# Mutating a nanobody against a Haladaptatus protein

The target is a halobacterial output domain-containing protein from Haladaptatus.

Target sequence: MTHDSSNDNETDTQTTEITYEIGEGESPSEAVVRATADLTNTPVIDLDPLYFVMDPVHLDGLFGESRRRPGHKEHSVTFSFNGCHISITRDTVVVRRQE

Starting nanobody, numbered sequentially like the target: EVQLLESGGGEVQPGGSLRLSCAASGFLFSKRDLSWYRQAPGKQREWVSTILLRGVMIYAESVKGRFTISRDNAKNTLYLQMSSLRAEDTAVYYCAAPKEGYLYEIVDDEENYAYWGQGTLVTVKP

Co-folded model of the target and the binder:
């Protein structure tokens, strides 16, 4: 009765941007890698390493505990990574496909 | 001798855009992290943005999403593209470079910067 194998390509929807909340106990550098892998559907081991762009320890240090003082302004960090634009705040990574 | 020279300031309406430039000489421009600072009348100078050697860009929360830092190593020039300008952005804008080639830990601490330009005034009219 239903010859309805026709709806077909829905699995091909391509997300161009995700917003990833940085977990408790998760570092900014870990979050960037995971969020990028998620957006690109690429296993973490197949990504270009983060250190090609920035030392992960350095990136994590920009958001370290010495920066959590009252009245201290938060940073936003942006760069290109694995064909994506990355934007990081203390709590969030936004990953957006380039073109 | 190290020299930094800002330009591109002016008057603009709220919501408007400006691009600031900082021409640099006297050091290997491509081998140095670079920053913008600003000082509003009667206030302390505050950090705005930093661009690191490998292109990582860091912004103060107050300008995130409105300002874009960039560099052109062929022209030895640092840029700050400002958009969605607000009255609170009125200030003298300075470019700055650290004592050594790059910043190791804290990009927004004035003590890490040895070289400063003369500044360029940005006025966002009410």

All structures and binding effects here are model predictions, and experiments might show something different.

## Trial 1

Problem: Should I prioritize Y59S with D108N when choosing binders to make?

Solution: No, predicted binding falls, so the starting design remains the template. There, binder Y59 in CDR2 pairs backbones with target S76, while D108 in CDR3 forms a salt bridge with target R67 and a hydrogen bond with target H75. Losing that charge may hurt, but the variant cannot be placed reliably.

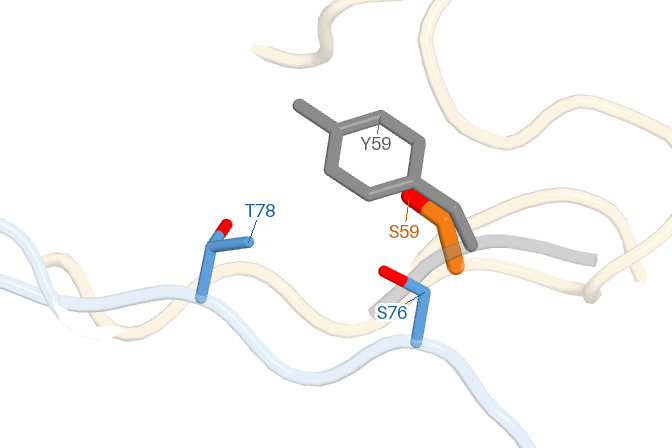
Y59S near target S76 and T78, with the old side chain gray, the new one orange and target residues blue. In every panel, a dashed line is a polar contact in that particular model; the text goes by what most predictions agree on, which may be fewer bonds.

## Trial 2

Problem: Is complex formation favoured or disfavoured by F29V with M57E?

Solution: Disfavoured, the model predicts, and the pose is uncertain. Binder F29 in CDR1 has no steady contact, whereas M57 in CDR2 pairs backbones with target T78 and rests against it. Glutamate may suit that packing less well.

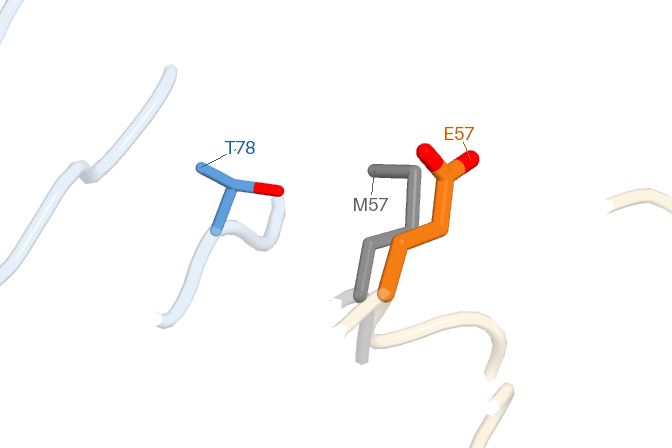
M57E beside target T78.

## Trial 3

Problem: Is the I58Q, I106W variant worth pursuing?

Solution: No, it is predicted to bind worse, with no dependable pose. Binder I58 nestles against target L62, H75 and V77, a largely nonpolar patch that may disfavour glutamine. Binder I106 only grazes target R67, though tryptophan's bulk could also interfere.

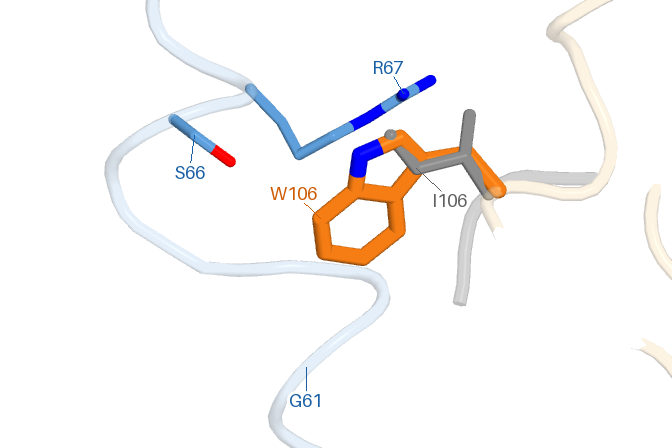
I106W, overlaid on the template's pose, near target G61, S66 and R67.

## Trial 4

Problem: If the binder carried L53V and Y102L, would binding get stronger?

Solution: Yes, it is expected to strengthen, and this variant becomes the template. Neither position, in CDR2 and CDR3 respectively, steadily touches the target before or after. Binder framework residue E61 now lies near the like-charged target E74, so the contacts do not explain the gain.

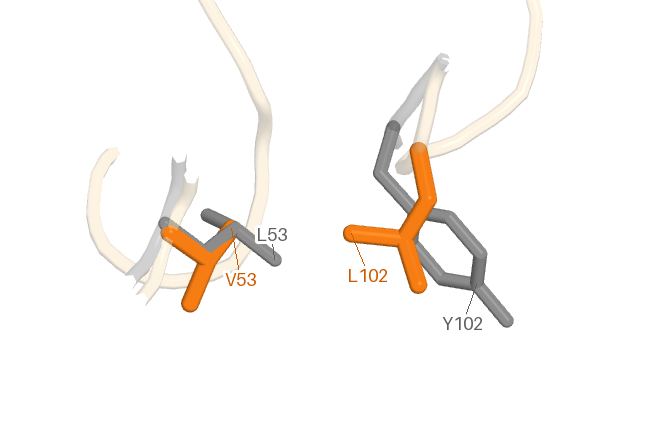
L53V and Y102L, with no target residue close enough to draw.

## Trial 5

Problem: Should I prioritize V56G with M57L?

Solution: No, predicted binding falls sharply, leaving no reliable pose. In the template, binder V56 lies against target M54 and F79, and binder M57 against target T78. Glycine removes a nonpolar side chain and may loosen the neighbouring backbone pairing, although leucine could share the blame.

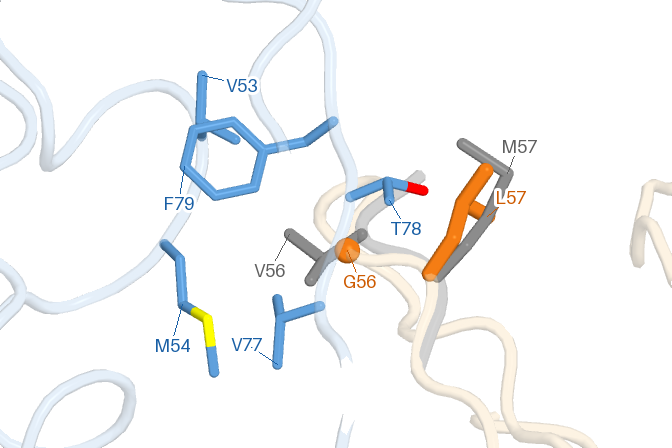
V56G and M57L, overlaid on the template's pose, near target M54, T78 and F79.

## Trial 6

Problem: Do R54K and M57E favour or disfavour complex formation?

Solution: They strongly disfavour it in the model, and the variant's placement is unclear. Binder R54 in CDR2 hydrogen-bonds to the backbone of target Y51 and F52 and leans on target V53. Lysine may not reproduce arginine's spread of donors, while glutamate adds charge beside target T78.

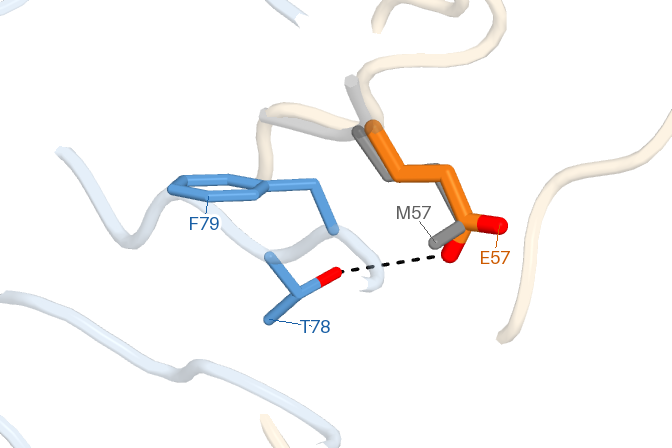
M57E near target T78 and F79.

## Trial 7

Problem: Is M57E with Y104F worth pursuing?

Solution: No, modelled binding is worse. Binder E57 keeps the backbone pairing with target T78 and trades packing for a hydrogen bond. In CDR3, Y104 contacts target H58, while F104 also reaches target M54, L59, L62 and V77. Losses elsewhere may outweigh this: binder L52, I58 and E105 let go of target M54, L62 and R67, respectively.

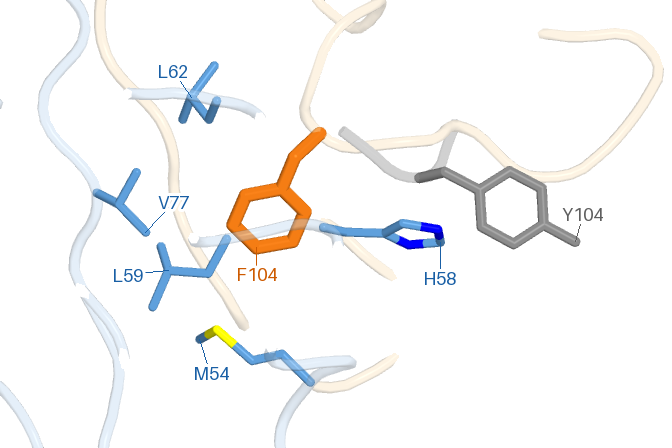
Y104F among target M54, H58, L59, L62 and V77, with the template overlaid on the new pose.

## Trial 8

Problem: Would R54K with Y104F strengthen binding?

Solution: No, it is expected to weaken instead. Binder F104 extends from target H58 to nearby nonpolar residues, but K54 merely brushes target Y51, F52 and V53. The extra packing may not repay arginine's lost hydrogen bonds.

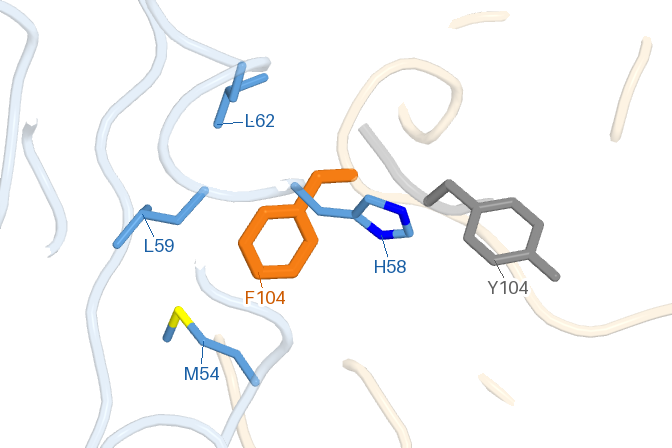
Y104F against target M54, H58, L59 and L62.

## Trial 9

Problem: Does L103P with Y104F deserve priority?

Solution: No, predicted binding falls. Binder L103 in CDR3 has no steady contact, and proline only skims target H58. Binder F104 again packs more widely, while binder L52, I58 and E105 lose contacts. Neither mutation's share can be separated.

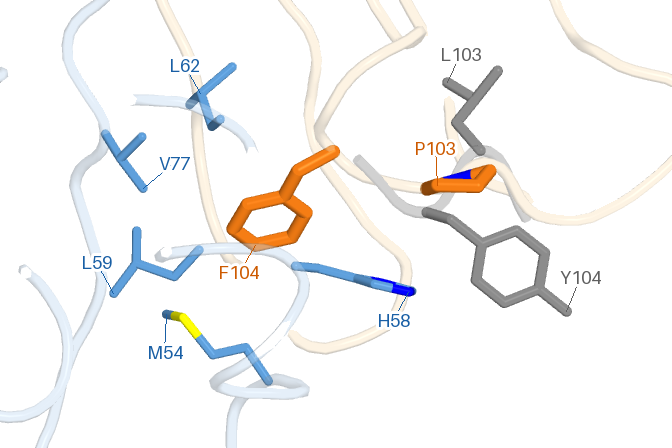
Y104F and L103P near target M54, H58 and L62, with the template overlaid on the new pose.

## Trial 10

Problem: Is complex formation favoured or disfavoured by R54K with L103P?

Solution: Disfavoured, according to the prediction. Binder position 103 has no steady contact either way. K54 still meets target V53 but lacks arginine's bonds to the target backbone, a plausible cause.

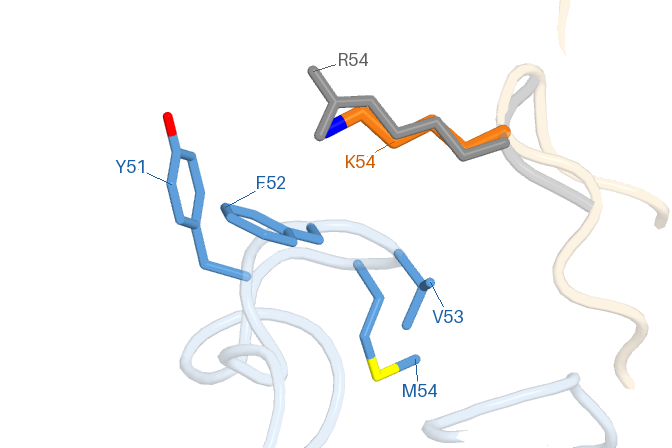
R54K beside target Y51, F52, V53 and M54.

## Trial 11

Problem: Is the K99L, L103P variant worth pursuing?

Solution: Yes, it is predicted to bind far better and becomes the template. Binder P103 now rests on target H58, and binder Y104 gains packing against target M54 and a hydrogen bond to the backbone of target D55. Binder L52 and I58 again lose contacts, so those appear dispensable.

Proline may stiffen CDR3 in a shape that seats the tyrosine. K99L, in the same loop, has no steady contact before or after but could contribute indirectly.

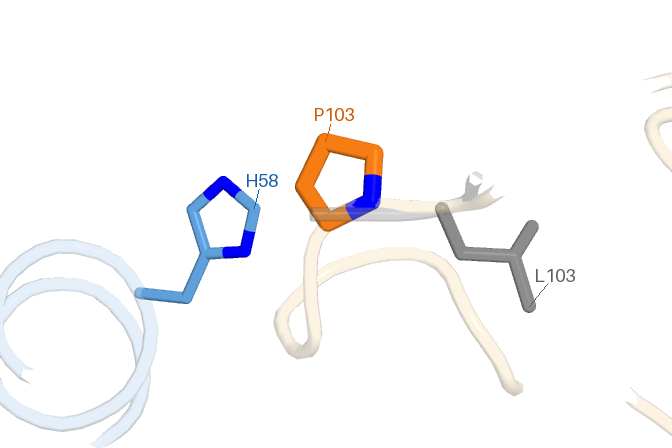
L103P beside target H58.

## Trial 12

Problem: If the binder carried P103L and Y104R, would binding get stronger?

Solution: No, it would weaken greatly in the model. Both new residues barely reach target H58, and tyrosine's contacts with target M54, D55, L59 and L62 vanish. Flexible, charged arginine probably fits this largely nonpolar surface poorly.

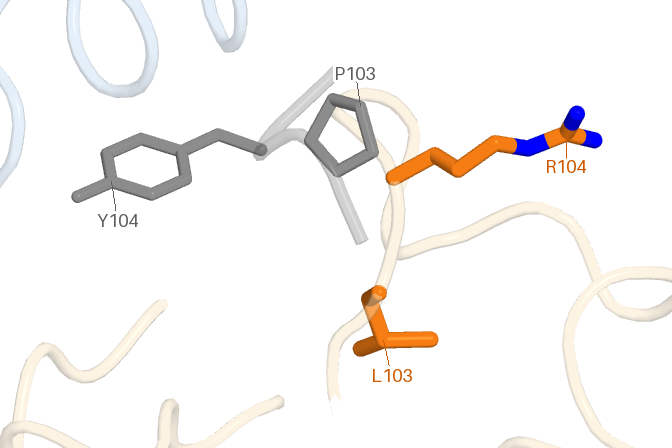
Y104R and P103L, with the template overlaid on the new pose and no target residue close enough to draw.

## Trial 13

Problem: Should I prioritize M57E with Y104F on this template?

Solution: No, predicted binding drops steeply. Binder F104 keeps most of the ring's packing but, lacking a hydroxyl, loses the bond to target D55. Binder E57 again swaps packing against target T78 for a hydrogen bond. Either change could matter.

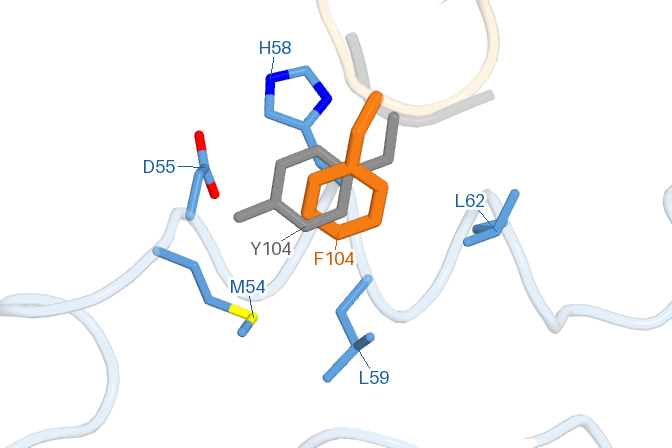
Y104F among target M54, D55, H58, L59 and L62.

## Trial 14

Problem: Do R54N and Y104W favour or disfavour complex formation?

Solution: They are predicted to disfavour it. The shorter N54 loses the bonds to target Y51 and F52. W104 retains target M54, H58 and L59 but loses D55 and L62, and binder P103 leaves target H58. A larger ring apparently does not compensate.

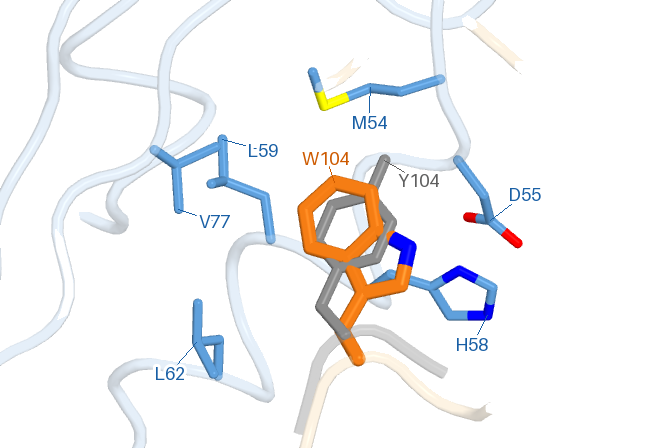
Y104W near target M54, D55, H58, L59 and L62.

## Trial 15

Problem: Is V56P with P103V worth pursuing?

Solution: No, computed binding is far worse. Binder P56 touches target F79 as well as M54, but V103 loses target H58. Binder M57 stops packing against target T78, and binder Y104 loses its target M54 contact and D55 bond, suggesting that both loops are disturbed.

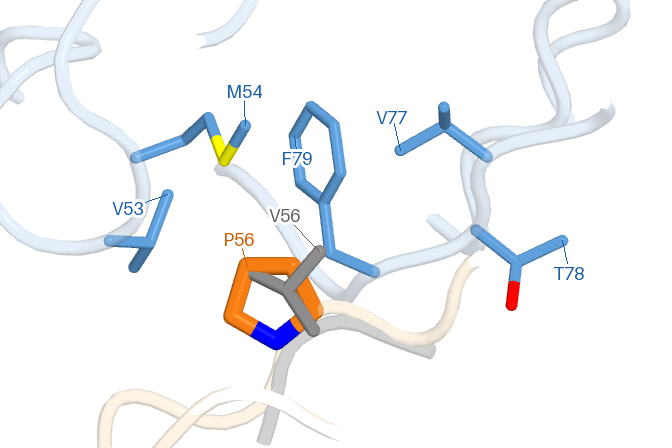
V56P near target M54, T78 and F79.

## Trial 16

Problem: Would P103M with E105Y strengthen binding?

Solution: No, it is expected to weaken greatly, and no trustworthy pose emerges. In the template, binder P103 meets target H58 and binder E105 makes a backbone hydrogen bond to target K73. Losing proline's rigidity or glutamate's charge may unsettle CDR3.

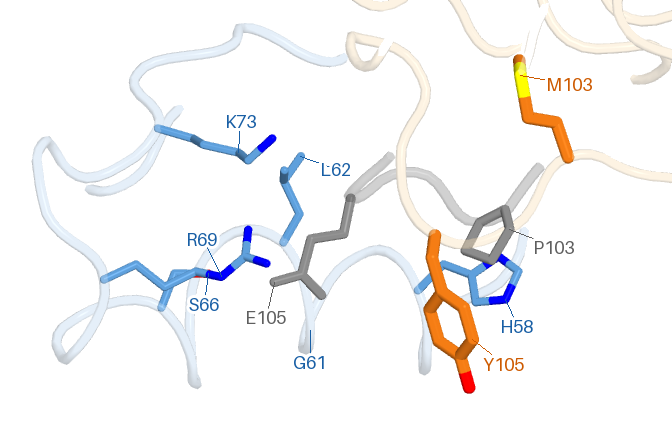
E105Y and P103M, overlaid on the template's pose, near target H58, G61 and K73.

## Trial 17

Problem: Should I prioritize R54T with L102D?

Solution: No, predicted binding falls sharply, and the pose is unresolved. Threonine is probably too short to replace arginine's bonds to target Y51 and F52. Binder L102 only grazes target H58, so contacts say little about aspartate's effect.

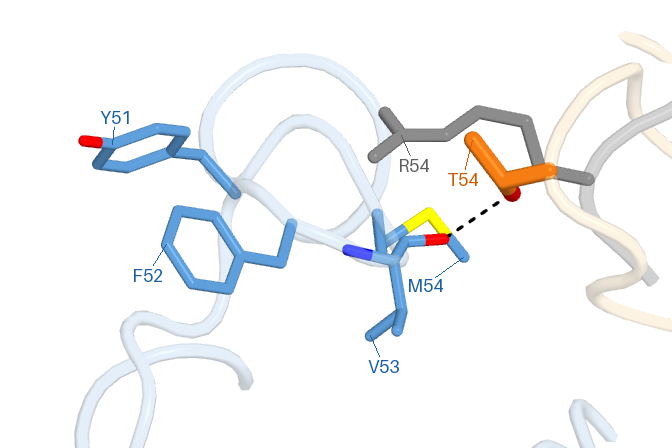
R54T near target Y51, F52, V53 and M54.

## The resulting design

The best design comes from trial 11 and carries L53V, K99L, Y102L and L103P. Its interface is confidently modelled, and it is predicted to bind far better than the start.

Final sequence: EVQLLESGGGEVQPGGSLRLSCAASGFLFSKRDLSWYRQAPGKQREWVSTILVRGVMIYAESVKGRFTISRDNAKNTLYLQMSSLRAEDTAVYYCAAPLEGLPYEIVDDEENYAYWGQGTLVTVKP

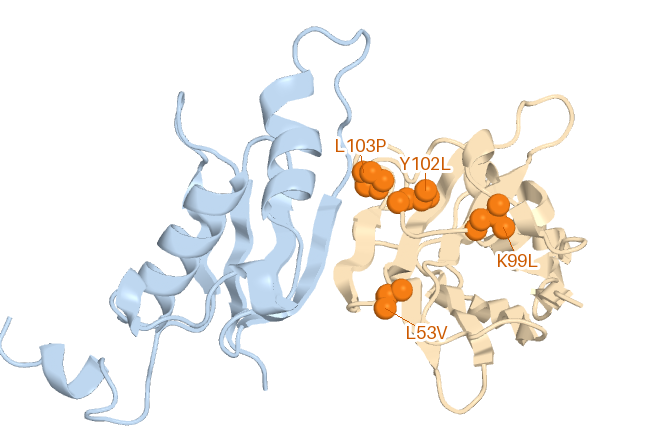
The final complex, with the target pale blue, the binder pale orange and mutated side chains as orange spheres.

## What this target wants

Mutations come in pairs throughout, so preferences at single positions are inferences. In CDR2, the predictions favour arginine at 54 to bond with the backbone of target Y51 and F52, and nonpolar V56, M57 and I58 for packing. Binder M57 and Y59 also pair backbones with the target strand at T78 and S76. Binder framework residues W47, E61 and K64 add contacts but are untested.

In CDR3, the predictions favour P103 against target H58, together with binder L99. They also favour tyrosine at 104, whose ring covers target M54, H58, L59 and L62 while its hydroxyl can reach the D55 backbone. An acidic residue at binder 108 supplies a salt bridge, here to target K73.

The predictions argue against replacing binder R54, putting glycine, proline or polar residues into the binder's nonpolar 56–58 stretch, and giving up either half of its P103–Y104 pair.